# Fitting a minibinder to a COQ10 START domain protein

How does a small, highly charged protein grip a greasy surface? The site on our target, a coenzyme Q-binding COQ10 START domain protein from Methylococcales, combines a largely nonpolar helix with strands and loops offering both hydrocarbon and polar groups. A binder must cover the hydrocarbon without stranding polar atoms away from water.

Target: MSSFHKQVTVHYTADQMYELVNDINAYSTFIPLCVSSEVHEQDHKLRATIKIAKGKIGFGFTTVNTMEKGRSITMNLENGPFKTLKGVWQFNPLGTEECIISLHFDFDFSNKLLGVALGGLFKQLCDSMVESFRKQAAVRYG

Starting design, an 87-residue minibinder: ENEEEEEEEERRKNGFRFTKEEKKEIRKAAIDFLKEFEKKGGDPKNHKKFMEEFKIILDILKYVFKEDGEDEEAEELLEELKKKFKQ

A model of the two together, with the target as the first chain:
Amino acid sequence: MSSFHKQVTVHYTADQMYELVNDINAYSTFIPLCVSSEVHEQDHKLRATIKIAKGKIGFGFTTVNTMEKGRSITMNLENGPFKTLKGVWQFNPLGTEECIISLHFDFDFSNKLLGVALGGLFKQLCDSMVESFRKQAAVRYG
Amino acid sequence: ENEEEEEEEERRKNGFRFTKEEKKEIRKAAIDFLKEFEKKGGDPKNHKKFMEEFKIILDILKYVFKEDGEDEEAEELLEELKKKFKQ
């Protein structure tokens, strides 16, 4: 079992950052490793399919997302080269104009080969996502 | 921490590359994967998921073995796995 955790403080509200992170269709336009992103909402749950690649190595995965509006997004594995995958975005207010955004993933790839080959790429994606959202907030909100 | 940062930077410059130790582990894991596939008779419980993963594995191995070049044992392993993928 591998994990990833990263958080940053940003000068935008939790509601602003939640809306930015939950806009999954936009991911491929500003997250460097994300080559495509699609969302399908079904029964107030959000099903997201993300494809990542670096060079000729890549993979896609689908999560079923459940949300606490303005506070969290929980991502549960539906499909992908994982035995287990669970992720959580949290958006914690810090006063009136700031928040702490955090990303946590627990994951285990389907086998050792996939883990050795793709583990680094997935961690790079997670790290790149946090930094990309920090930068994209300025683009979207000023 | 420094080693992880150096690996990430090199991957950015030259695309995604595996270290020598990662390639060794990938080769060993590929042999184990083939043995497990043959033990189960080649008919996985979740066929669709398995075939999607198998395609990813083949792409990884093609990249790793092509980068190394002239590894005859690795080429034989790749051909064996390609044969299994068609089935």

Every structure and outcome here, however plausible, is computed rather than measured. Each step makes one substitution in the parent sequence, the best design so far.

## Step 1: glycine in place of Asn14

Problem: Binder Asn14, in a loop, makes no lasting target contact. What is the expected effect of glycine here?

Solution: Binding is likely improved, and this becomes the parent sequence. Gly14 only grazes target Pro32 and Leu33, but contacts rearrange elsewhere: binder Phe16 trades target Ile57 for Gln124, and binder Ala30 and Phe33 reach target Leu113. Glycine's backbone freedom may let the loop settle differently.

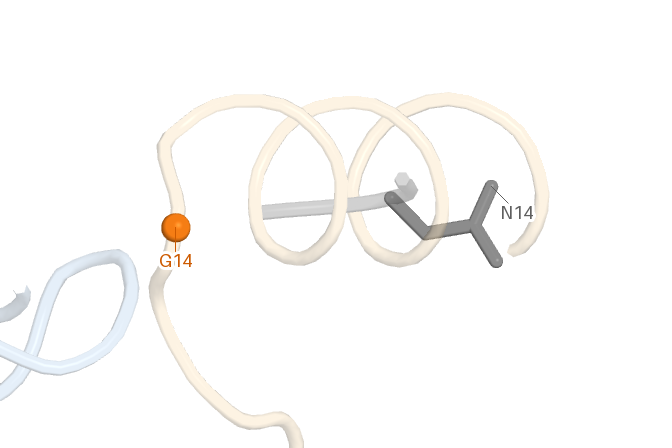
Glycine in place of Asn14, with the old binder overlaid on the new pose, old side chain gray and new orange; target residues, blue in close-ups, are too distant to appear. Each close-up shows one of several predicted models, with close polar atoms joined by dashes; only those that persist from model to model count as bonds in the text.

## Step 2: leucine in place of Glu53

Problem: Binder Glu53, in helix 3, lies against target Pro81 and Leu114 and hydrogen-bonds to Ser110. Is leucine predicted to be neutral?

Solution: No, it is predicted to be strongly detrimental. Leu53 touches Pro81 and Ser110, but the hydrogen bond and Leu114 contact disappear, and the binder shifts. This spot probably needs a polar tip as well as a hydrocarbon stem.

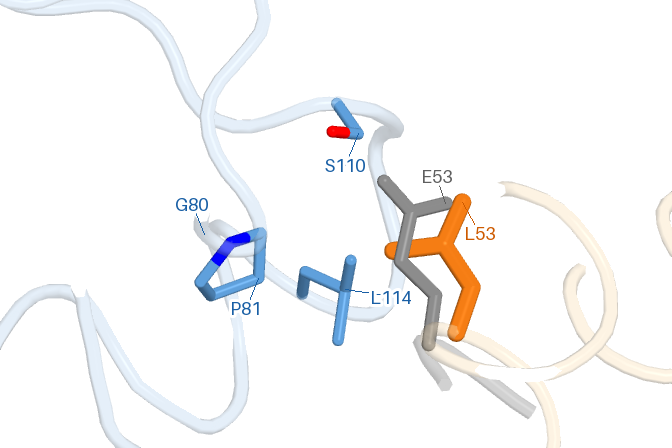
Leucine in place of Glu53, with target Gly80, Pro81, Ser110 and Leu114.

## Step 3: glutamate in place of Lys35

Problem: Binder Lys35, in helix 2, has no steady target partner. With glutamate, should we expect a stronger binder or a weaker one?

Solution: A weaker one, by prediction. Glu35 finds no partner either, yet the binder moves and several contacts revert to the starting arrangement. The charge reversal may act indirectly.

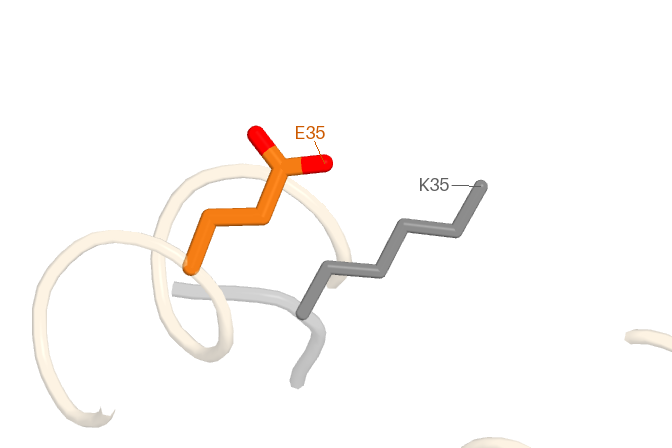
Glutamate in place of Lys35, with no target residue near enough to draw.

## Step 4: leucine in place of Ile60

Problem: Binder Ile60, in helix 3, nestles against target Ile57, Ala117 and Leu118. Is leucine predicted to be better, worse or a tie?

Solution: Worse. Leu60 keeps those partners, but binder Ile26 loses target Val116. The volume is unchanged, so the position of the branch probably matters.

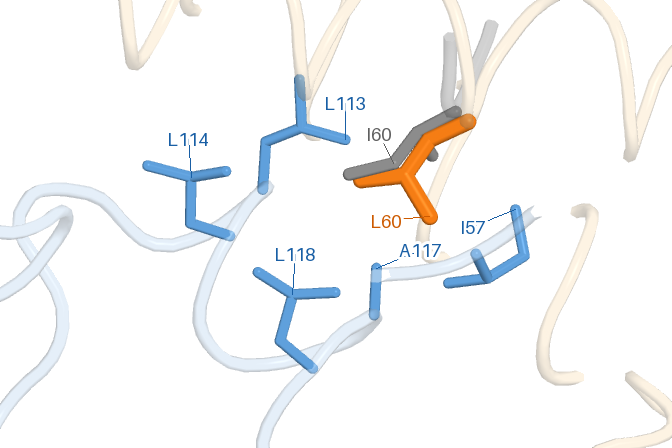
Leucine in place of Ile60, with target Ile57, Leu113, Leu114, Ala117 and Leu118.

## Step 5: leucine in place of Asp59

Problem: Binder Asp59, in helix 3, only brushes target Ile57. Would you expect leucine to keep, gain or lose binding?

Solution: It is likely to lose binding. Leu59 gets no firmer hold on Ile57, and binder Phe16 loses target Gln124. Extra hydrocarbon presumably earns little unless it is buried.

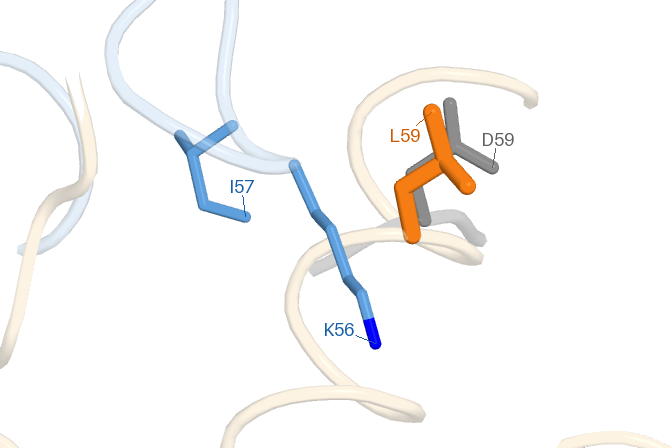
Leucine in place of Asp59, with target Lys56 and Ile57.

## Step 6: valine in place of Phe16

Problem: Binder Phe16, in the loop, rests against target Leu33, Lys54 and Gln124. How is valine expected to compare?

Solution: Binding is likely improved, and the parent sequence now carries Gly14 and Val16. Valine meets target Lys54 and Ile57. Binder Phe18 moves from target Ile57 to Ala117, and binder Ile60 picks up target Leu113 as binder Ala30 and Phe33 release it. A compact side chain may let the binder seat more snugly.

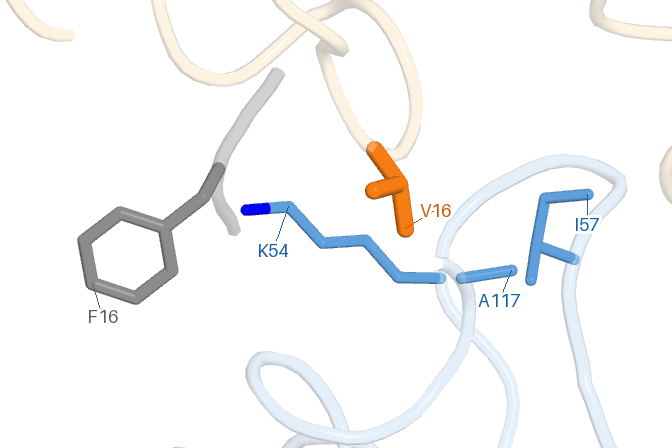
Valine in place of Phe16, the old binder overlaid on the new pose, with target Lys54, Ile57 and Ala117.

## Step 7: arginine in place of His47

Problem: Binder His47, in helix 3, makes no persistent target contact. Is arginine neutral for predicted binding?

Solution: No, it is predicted to be detrimental. Arg47 also stays clear of the target, and the contacts offer no explanation.

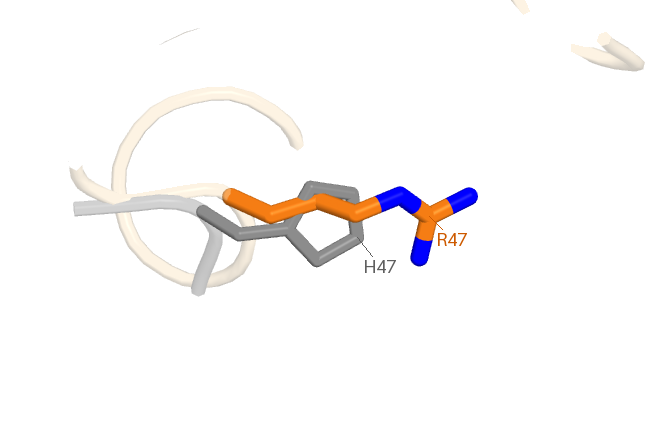
Arginine in place of His47, with no target residue within drawing range.

## Step 8: asparagine in place of Ile57

Problem: The binder's own Ile57, in helix 3, presses against target Leu113 and Leu114. Does asparagine give a stronger or weaker predicted binder?

Solution: A much weaker one, with no reliable placement on the target. Burying an amide against leucines would probably cost it its water without supplying new hydrogen bonds.

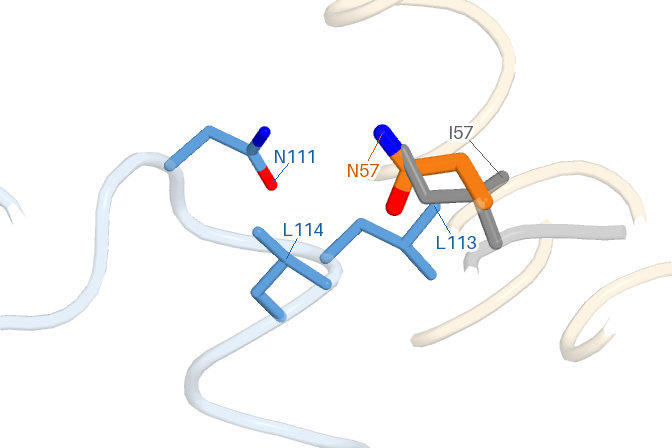
Asparagine in place of binder Ile57, with target Asn111, Leu113 and Leu114.

## Step 9: valine in place of Ile60

Problem: Binder Ile60 now touches target Ile57, Leu113, Ala117 and Leu118. What is your prediction for valine: better, worse or tie?

Solution: Far worse, as modelled. Val60 keeps Ile57 and Ala117 but misses both leucines. Together with step 4, this suggests that the position needs isoleucine's reach as well as its shape.

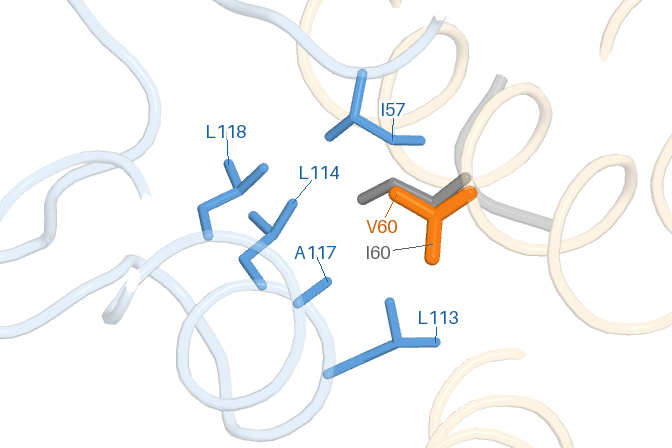
Valine in place of Ile60, with target Ile57, Leu113, Leu114, Ala117 and Leu118.

## Step 10: proline in place of Glu25

Problem: Binder Glu25, in helix 2, leans on target Val116. Is proline expected to keep, gain or lose binding?

Solution: It is likely to lose a great deal. Pro25 merely skims Val116, and binder Val16 loses target Ile57. A new salt bridge from binder Glu22 to target Lys54 does not compensate. Proline lacks a backbone NH and may distort the helix.

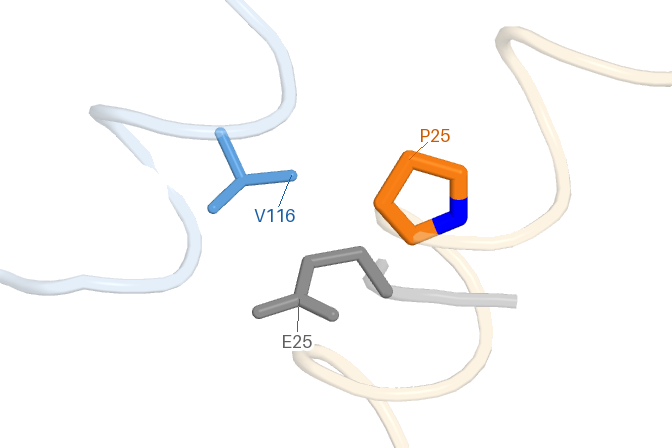
Proline in place of Glu25, the old binder overlaid on the new pose, with target Val116.

## Step 11: alanine in place of Glu53

Problem: Binder Glu53 still contacts target Pro81 and Leu114 and hydrogen-bonds to Ser110. What outcome do you expect from alanine?

Solution: Binding is likely severely impaired. Ala53 only grazes target Asn111 and Leu114, and neighbouring binder Glu52 loses its hydrogen bond to target Asn79. Neither nonpolar replacement can bond to Ser110, which may explain both losses.

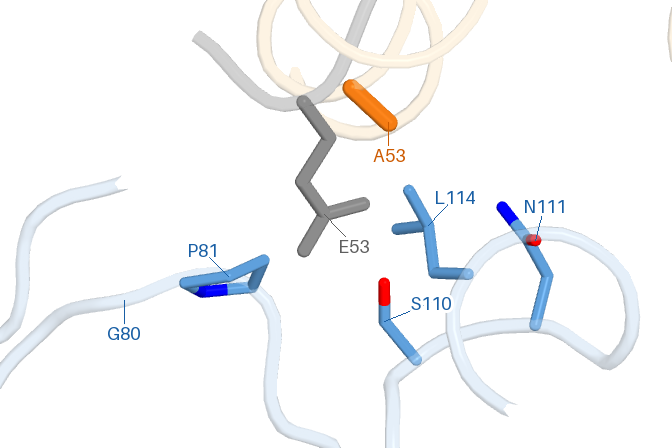
Alanine in place of Glu53, with target Gly80, Pro81, Ser110, Asn111 and Leu114.

## Step 12: valine in place of Ile56

Problem: Binder Ile56, in helix 3, sits against target Pro81 and Leu114. Should valine be a neutral change?

Solution: No, it is predicted to be very detrimental. Val56 keeps Leu114 but exchanges Pro81 for target Phe59. One carbon shorter, it apparently cannot span the gap from loop to helix.

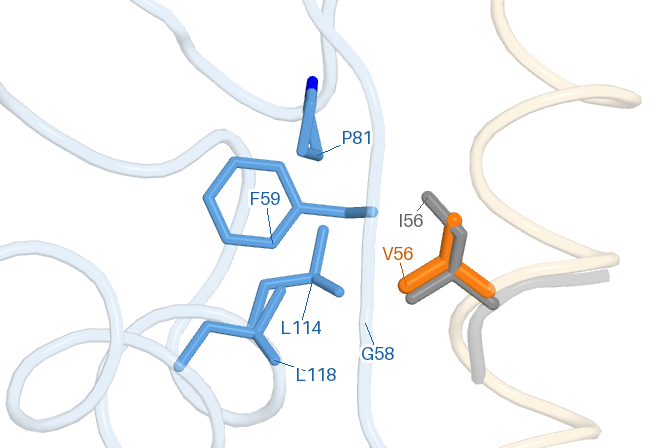
Valine in place of Ile56, with target Gly58, Phe59, Pro81, Leu114 and Leu118.

## Step 13: lysine in place of Leu61

Problem: Binder Leu61, in helix 3, has only glancing contact with target Leu113. Is the lysine variant expected to be stronger or weaker?

Solution: Much weaker, and no trustworthy bound arrangement emerges. So light a contact hardly explains this. Leu61 may support the binder's own core, or a charge may be unwelcome beside Leu113.

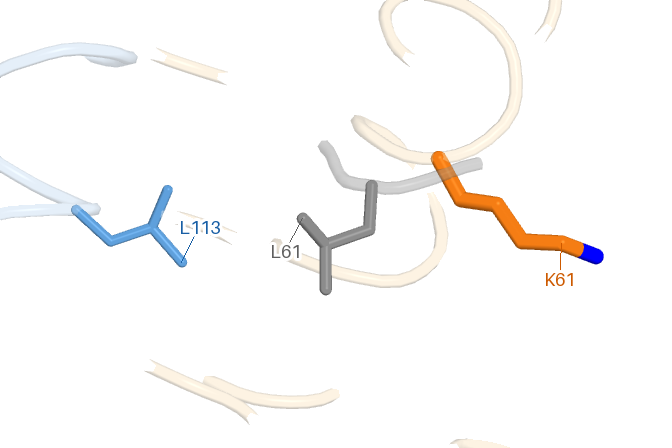
Lysine in place of Leu61, with target Leu113.

## Step 14: alanine in place of Ile56

Problem: Binder Ile56 bridges target Pro81 and Leu114. How would you label alanine's predicted binding: better, worse or tie?

Solution: Far worse, and the binder's position becomes uncertain. As with valine, removing carbon probably leaves nonpolar space unfilled.

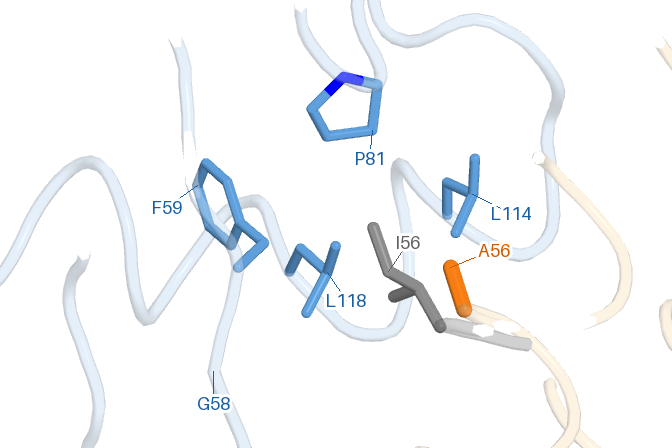
Alanine in place of Ile56, with target Gly58, Phe59, Pro81, Leu114 and Leu118.

## Step 15: serine in place of Val16

Problem: Binder Val16 touches target Lys54 and Ile57. Should we expect serine to keep, gain or lose binding?

Solution: It is likely to lose binding. Ser16 leaves Ile57 and scarcely reaches Lys54, while binder Glu52 loses its bond to target Asn79 and binder Ile60 loses target Leu113. Smallness alone seems insufficient; the side chain probably needs some hydrocarbon bulk.

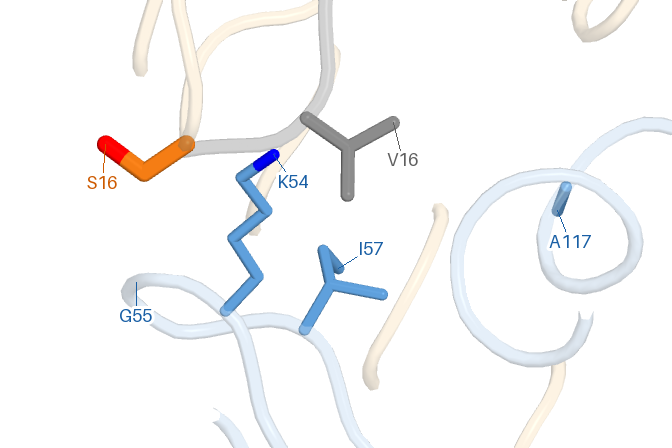
Serine in place of Val16, with target Lys54, Gly55, Ile57 and Ala117.

## Step 16: methionine in place of Val16

Problem: Again we start from binder Val16, against target Lys54 and Ile57. How is methionine expected to fare?

Solution: Binding is likely impaired, although Met16 keeps both partners and adds target Leu121. Its flexible chain may be costly to immobilize. Valine, compact and nonpolar, outranks phenylalanine, serine and methionine here.

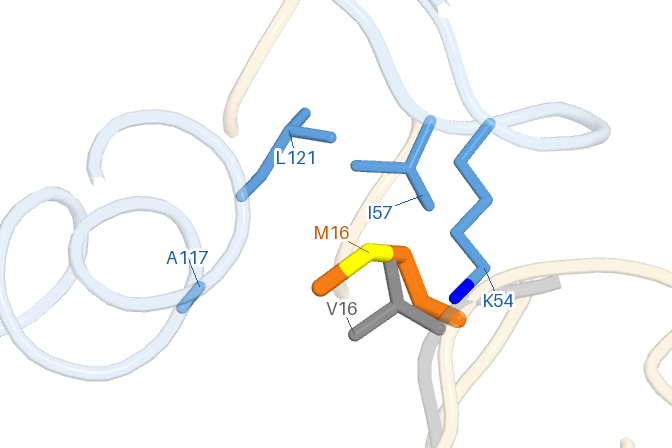
Methionine in place of Val16, with target Lys54, Ile57, Ala117 and Leu121.

## Step 17: valine in place of Ile26

Problem: Binder Ile26, in helix 2, covers target Val116 and Ala117. Is valine predicted to be neutral?

Solution: No, the predicted loss is large. Val26 gives up both partners and touches target Leu113 instead. Isoleucine's extra carbon probably completes the fit against the target helix.

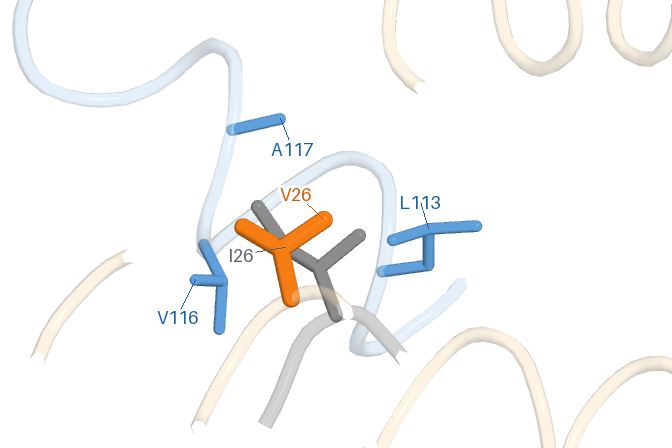
Valine in place of Ile26, with target Leu113, Val116 and Ala117.

## Step 18: serine in place of Lys66

Problem: Binder Lys66, in a loop, has no regular contact with the target. Does serine make the predicted binding stronger or weaker?

Solution: Weaker. Ser66 makes no steady contact either, so the interface leaves this result unexplained.

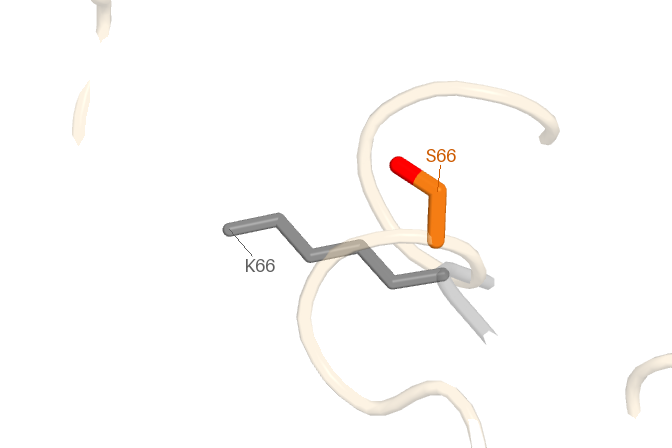
Serine in place of Lys66, with no target residue close enough to show.

## The resulting design

The best design carries glycine in place of Asn14 and valine in place of Phe16. It is predicted to bind far better than the start, with a confidently modelled interface.

Final sequence: ENEEEEEEEERRKGGVRFTKEEKKEIRKAAIDFLKEFEKKGGDPKNHKKFMEEFKIILDILKYVFKEDGEDEEAEELLEELKKKFKQ

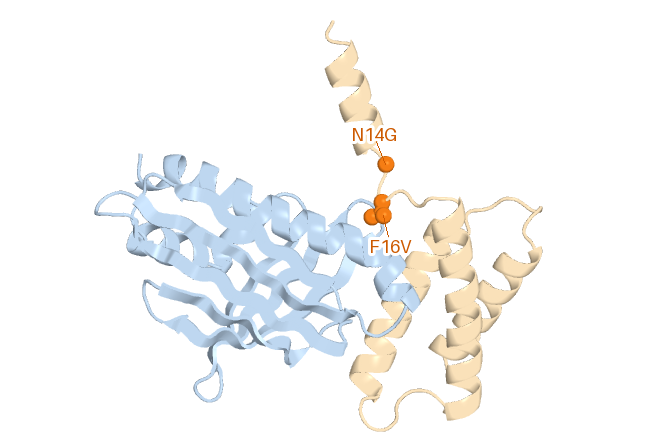
The whole final complex, target pale blue and binder pale orange, with side chains that differ from the start as orange spheres.

## What this target wants

The predictions favor a closely fitted nonpolar centre. Binder isoleucines 26, 56, 57 and 60 together cover target Leu113, Leu114, Val116, Ala117 and Leu118, and reach target Pro81 and Ile57. Shortening those at 26, 56 or 60, or making 57 polar, brings large predicted losses, and even leucine at 60 falls short.

At the edge, they favor glutamate at binder position 53, bonded to target Ser110. The model also has binder Lys49 hydrogen-bonding to the backbone of target Gly80 and Phe82, and binder Glu52 to target Asn79, though neither was varied. In the binder's loop, the preference is for glycine at 14 and compact, nonpolar valine at 16, beside target Lys54 and Ile57.

The predictions argue against proline at binder position 25, lysine at 61 and leucine at 59. They also discourage treating distant residues as free to change: the substitutions at binder positions 35, 47 and 66 all lower expected binding without any steady contact of their own.